# Mutating a helical minibinder against TraX

The starting design was a 75-residue minibinder with two helices, and the prediction gave it no reliable placement on its target, the TraX protein from Anaerosolibacter (the sequence shown may be one domain of it).

Target: MDAIHQRDKNDILKLIAIISMFIDHVGYGLFPEVMVLRYIGRIAFPIFAYHIAIGCRYTKNLHQYVLRLFLFAIISQVPYTLYFRPSPNIFFTLAFGVMVIQAYKENRPWLALLVAAIAHFLGASYGIYGIMLMLFFYIHHDDLQKAIFPIILITLNYCAAPRYGFQIFSLFALIPICHNWKIRLSINKYIFYWFYPAHILLLWFIKQAR

Starting binder: MRFRKFIEIQAEFFEFMFFIRFKEILKSVKSSSSSSSSSEVEKMEKFIEKIFKFLFTLFKLYLKELEREEREREG

Every structure and effect on binding here was a computational judgment of a predicted interface, with nothing measured. Each round mutated the baseline, meaning the best design so far.

## Round 1: Phe14Lys and Tyr62His

One aromatic on each helix became a charged or more polar residue. Without a settled pose, neither original had identifiable partners. The pair was predicted to be detrimental to binding and was dropped. The variant was also unplaced, so contacts could not explain the loss.

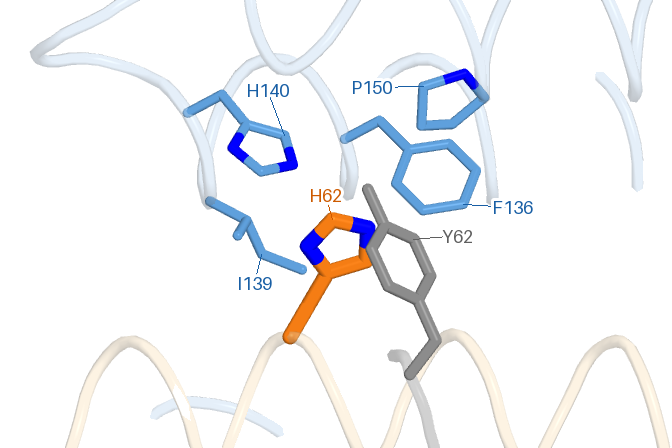
Tyr62His near target Phe136, Ile139, His140 and Pro150, with the old binder overlaid on the new pose, the old side chain gray, the new orange and target residues blue. Each close-up shows one of several predicted models, with close polar atoms joined by dashes; the description keeps to bonds found in a majority of the models.

## Round 2: Ile9Ala, Gln10Ile and Lys64Arg

These mutations moved a branched hydrophobe one step along helix 1 and kept a positive charge on helix 2. The old contacts were unknown. Predicted affinity stayed about the same, and the baseline was retained. Ile10 did settle against target Ile128 and Met132, plausible nonpolar partners, while Ala9 and Arg64 made no consistent contact.

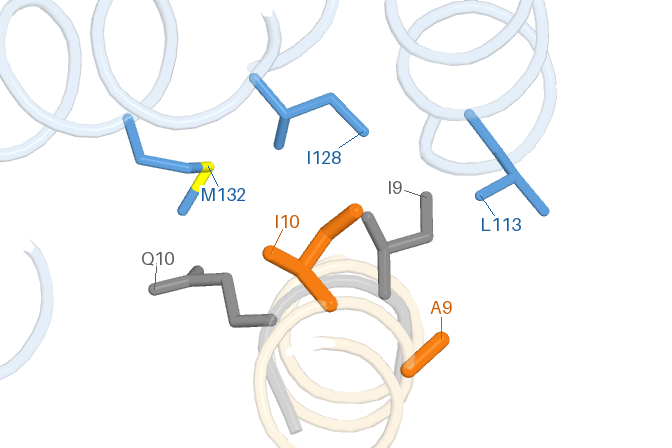
Gln10Ile and Ile9Ala near target Leu113, Ile128 and Met132, with the old binder overlaid on the new pose.

## Round 3: Ile9Leu and Glu69Val

Position 9 changed its branching and helix 2 lost an acid, both at sites with no assigned contacts. Together they rendered the modelled binder less sticky, and neither was kept. No dependable pose emerged to show why.

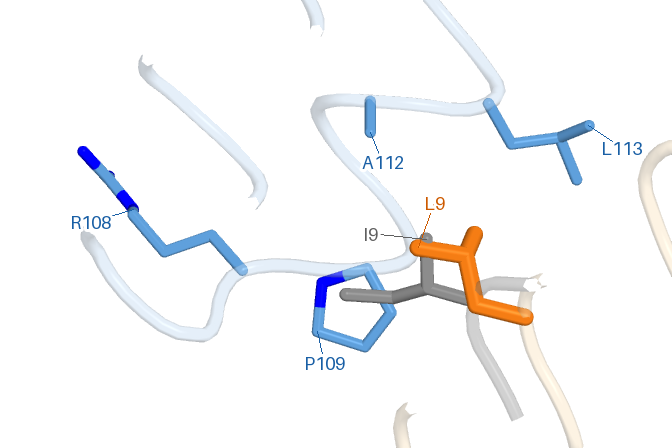
Ile9Leu near target Arg108, Pro109, Ala112 and Leu113.

## Round 4: Phe16Ser and Phe59Leu

Each helix lost a phenylalanine whose partners were unknown. Under these mutations, computed binding was worse, so the baseline stood. Serine is a weak helix former, which may have mattered, but the placement remained uncertain.

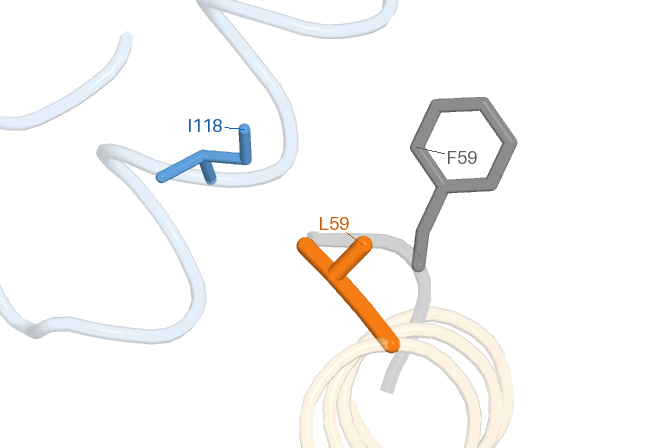
Phe59Leu near target Ile118, with the old binder overlaid on the new pose.

## Round 5: Glu12Asn, Phe13Ile and Glu69Ala

This set removed an acid from each helix and a ring from helix 1, none with established contacts. Predicted association deteriorated, and the set was discarded. The interface was still too uncertain to suggest a cause.

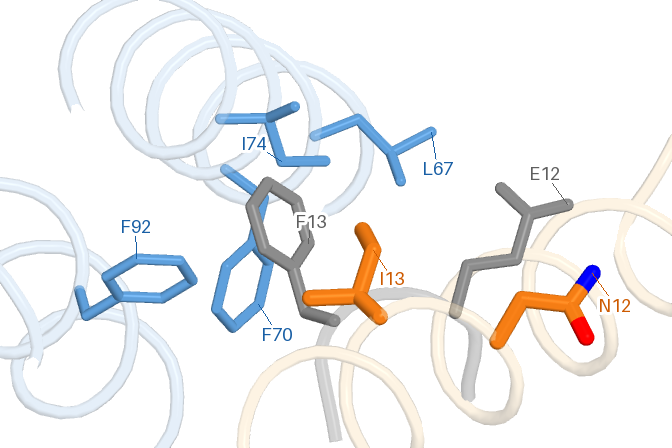
Phe13Ile and Glu12Asn near target Leu67, Phe70, Ile74 and Phe92, with the old binder overlaid on the new pose.

## Round 6: Glu12Ile, Phe16Leu and Ile20Val

Helix 1 traded a charge for a hydrophobe and had two nonpolar side chains trimmed, all without known partners. For predicted binding, the combination was neutral and was not adopted. The binder still lacked a convincing position.

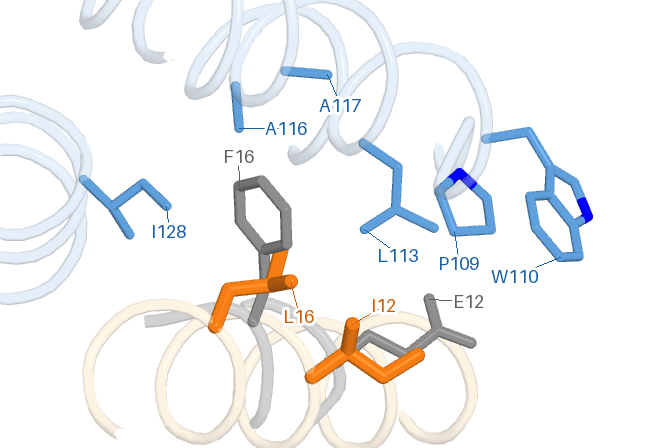
Phe16Leu and Glu12Ile near target Pro109, Trp110, Leu113 and Ile128.

## Round 7: Phe6Ile and Glu12Gln

An aromatic became aliphatic and an acid became an amide, at helix 1 sites with undefined contacts. The pair lowered expected affinity and was dropped. With neither version reliably docked, the reason stayed open.

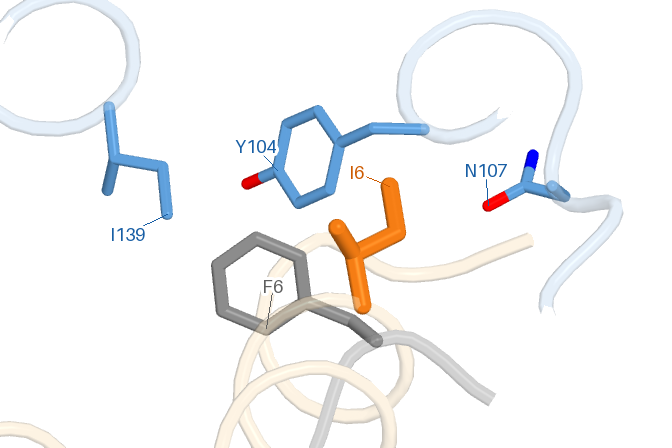
Phe6Ile near target Tyr104, Asn107 and Ile139.

## Round 8: Ile9Leu, Arg21Phe and Ser28Asn

The largest of these helix 1 changes replaced a flexible cation with a nonpolar ring. None of the old residues had clear partners. The binder came out less sticky in the prediction, leaving the baseline unchanged. Again there was no trustworthy interface to interpret.

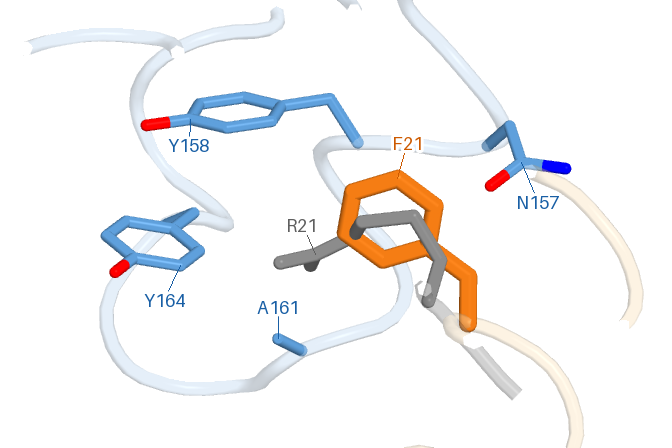
Arg21Phe near target Asn157, Tyr158, Ala161 and Tyr164.

## Round 9: Lys5Glu, Phe13Gln and Phe16Tyr

Helix 1 received a charge reversal and two more polar side chains, at sites whose contacts were unresolved. Modelled binding was essentially unaffected, and the mutations were not kept. The variant also failed to settle on the target.

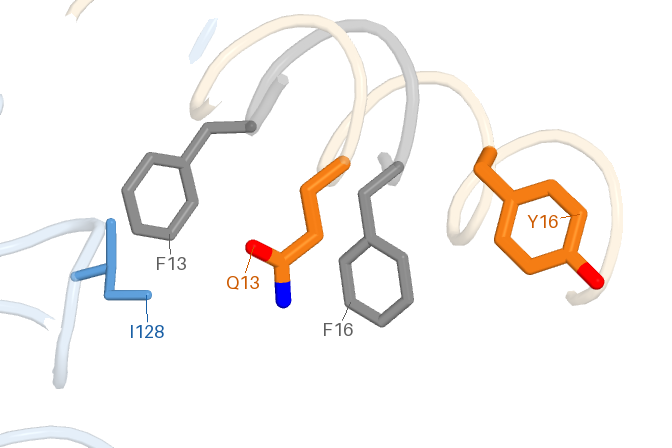
Phe13Gln and Phe16Tyr near target Ile128, with the old binder overlaid on the new pose.

## Round 10: Lys5Pro and Phe18Asn

Proline entered at the start of helix 1, and a small amide replaced a ring farther along. Neither old residue had a defined contact. Predicted association improved, and this became the baseline.

The binder now had a definite pose. Asn18 hydrogen-bonded to target Asn157, while Pro5 grazed target Pro109. The paired amides may have fixed the helix's register, and proline is well tolerated in a first helical turn, but the two contributions were not separated.

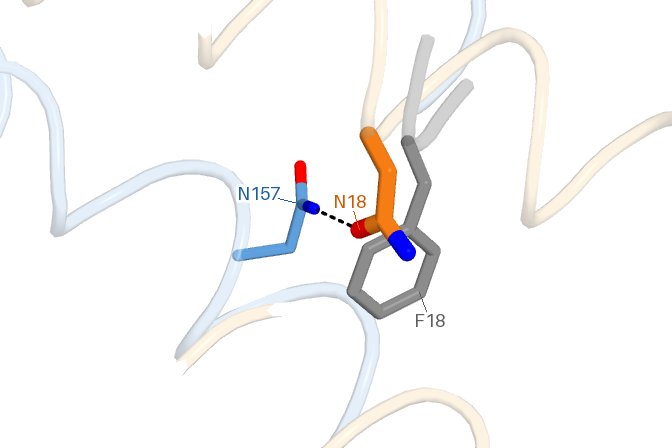
Phe18Asn beside target Asn157.

## Round 11: Phe14Trp, Glu24Leu and Leu58Val

Phe14 had rested against target Leu153 and Ile154, and Glu24 had brushed target His120. From helix 2, Leu58 had also reached target Leu153. The set was predicted to be strongly detrimental and was rejected. The defined pose vanished, perhaps because enlarging one side chain and shortening another disturbed their shared hydrophobic patch.

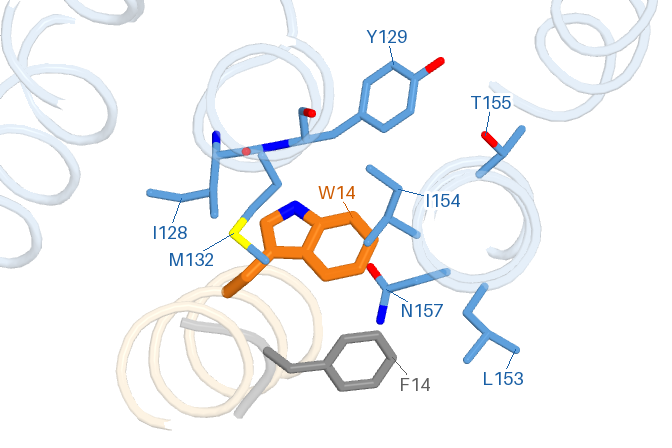
Phe14Trp overlaid on the earlier pose, near target Ile128, Met132, Leu153 and Ile154.

## Round 12: Phe6Tyr and Phe14Glu

Phe6 had contacted target Tyr104, Pro109 and Ala112, while Phe14 had covered target Leu153 and Ile154. These mutations sharply lowered computed affinity, and the baseline stayed. No reliable placement survived. Putting a carboxylate against aliphatic side chains was a likely cost, although the added hydroxyl could have contributed.

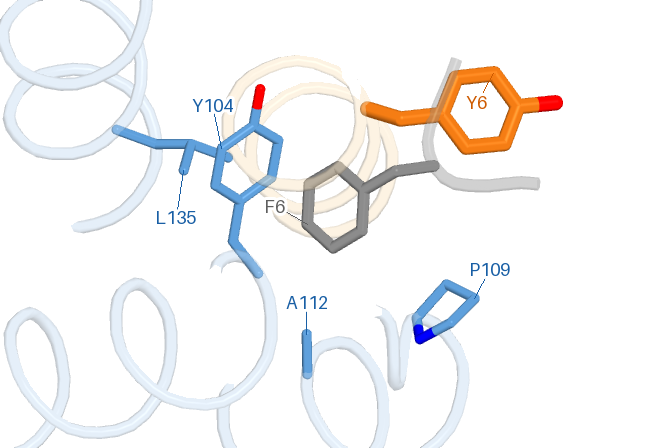
Phe6Tyr overlaid on the earlier pose, near target Tyr104, Pro109, Ala112 and Leu135.

## Round 13: Ile9Leu, Phe14Tyr and Phe52Thr

Ile9 had touched target Pro109, Trp110 and Leu113, and Phe14 target Leu153 and Ile154. On helix 2, Phe52 had met target Asn157 and Ala160. The changes made the modelled binder far less sticky and were discarded. The pose became uncertain, possibly from an unsatisfied tyrosine hydroxyl or threonine's poor helix propensity.

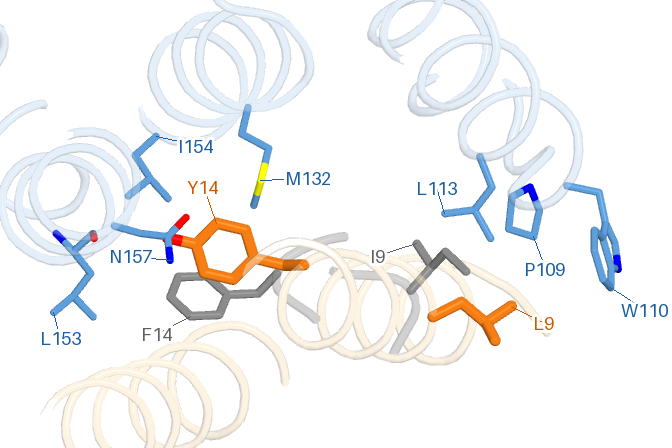
Phe14Tyr and Ile9Leu near target Pro109, Trp110, Leu113, Leu153 and Ile154.

## Round 14: Phe16Ala, Ser28Thr and Phe52Met

Phe16 had lain against target Ala117, Phe121 and Ile128, Ser28 against target Pro162, and Phe52 against target Asn157 and Ala160. Under this set, predicted binding was far better, and all three were carried forward.

Ala16 had no persistent contact, Thr28 skimmed target Arg163, and Met52 kept its predecessor's partners. The binder shifted, bringing Phe6 onto target Ala103 and Arg108 and Ile7 onto target Ile139. Meanwhile, Phe13 left target Ala112 and Met132, and Phe14 left target Leu153. Shedding bulky rings may have allowed better overall seating, even though those rings had been touching the target.

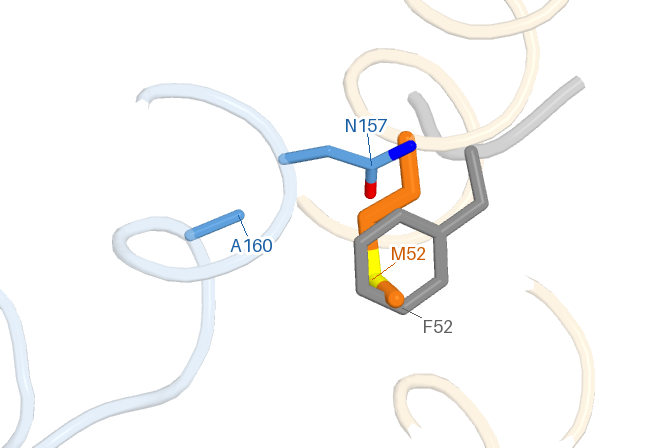
Phe52Met beside target Asn157 and Ala160.

## Round 15: Phe13Arg and Phe14Arg

Phe13 had sat among target Leu113, Ala117, His120, Phe121 and Ile128. Phe14 had nestled against target Ile128, Tyr129, Met132, Ile154, Asn157 and Tyr158. With two arginines there, predicted association deteriorated greatly, and the baseline was kept. The binder lost its placement, probably because this largely nonpolar surface could not compensate for burying two charges.

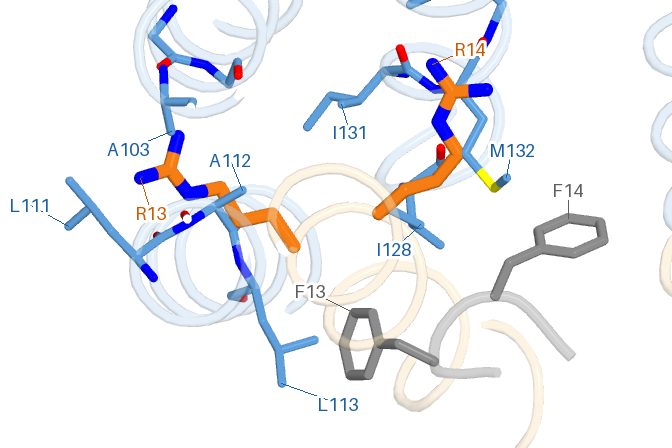
Phe14Arg and Phe13Arg overlaid on the earlier pose, near target Ala112, Leu113, Ile128, Met132 and Leu135.

## Round 16: Arg4Glu and Gln10Ile

Arg4, in a loop, had no regular partner. Gln10 had hydrogen-bonded to the backbone of target Pro109 and Leu113 and touched target Ala112. The pair was predicted to be beneficial and became the baseline.

Glu4 also lacked a steady contact, while Ile10 packed against target Leu135 and Phe136. As the pose shifted, Phe13 regained target Ala112 and Met132, and Phe14 regained target Leu153. Binder Phe6, Ile7 and Ile9 lost target Leu135, Ile139 and Trp110, respectively. Hydrophobic packing plausibly outweighed the lost hydrogen bonds, though the charge reversal could have helped. Gln10Ile had been part of a neutral set in round 2, so any benefit probably depended on its surroundings.

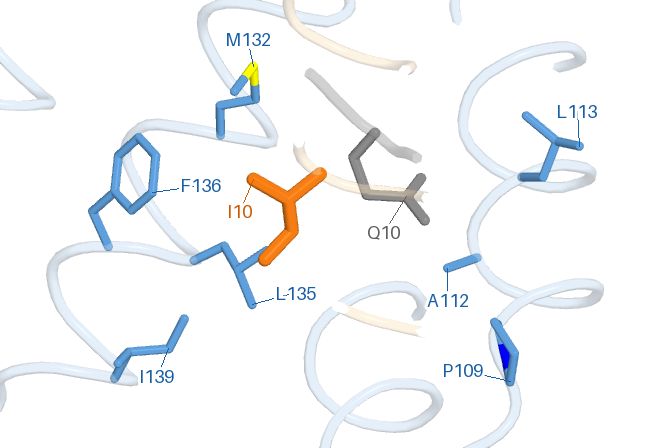
Gln10Ile near target Pro109, Ala112, Leu113, Leu135 and Phe136.

## The final design and what this target wants

The round 16 design was best overall, with far better predicted binding than the start and a confidently modelled interface. It carried Arg4Glu, Lys5Pro, Gln10Ile, Phe16Ala, Phe18Asn, Ser28Thr and Phe52Met.

Final binder: MRFEPFIEIIAEFFEAMNFIRFKEILKTVKSSSSSSSSSEVEKMEKFIEKIMKFLFTLFKLYLKELEREEREREG

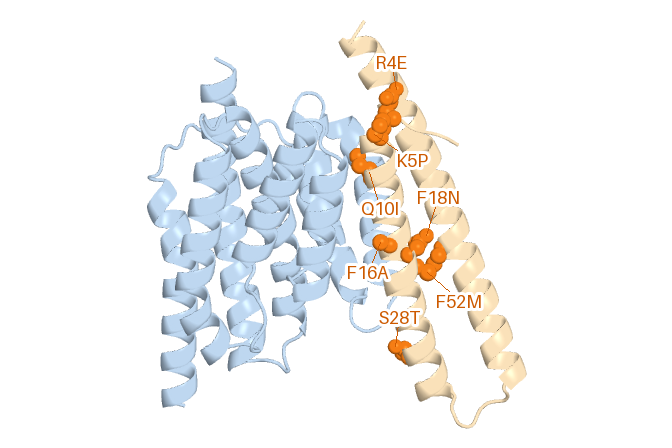
The final complex, with the target pale blue, the binder pale orange and side chains differing from the start as orange spheres.

The predictions favored a hydrophobic stripe on helix 1. Phe6 sat by target Tyr104 and Pro109, Ile9 by target Leu113, and Ile10 by target Leu135 and Phe136. Phe13, Phe14 and Met17 together covered target Ile128, Met132, Leu153 and Ile154. Helix 2 added nonpolar Leu55, Leu58 and Phe59 across target Phe136, Leu153 and Leu156.

Polar groups suited sites with a partner. Binder Asn18 hydrogen-bonded to target Asn157, Arg21 to the backbone of target Tyr158, and Tyr62 to target His140, while Glu69 formed a salt bridge with target Lys146.

The predictions also favored keeping Phe14 and avoiding charge at the center of the stripe. Every set that replaced Phe14 fared worse, even with another aromatic, although none changed it alone. Bulk was not needed everywhere, since the favored design had a small residue at position 16, an amide at 18 and a flexible hydrophobe at 52 in place of three phenylalanines.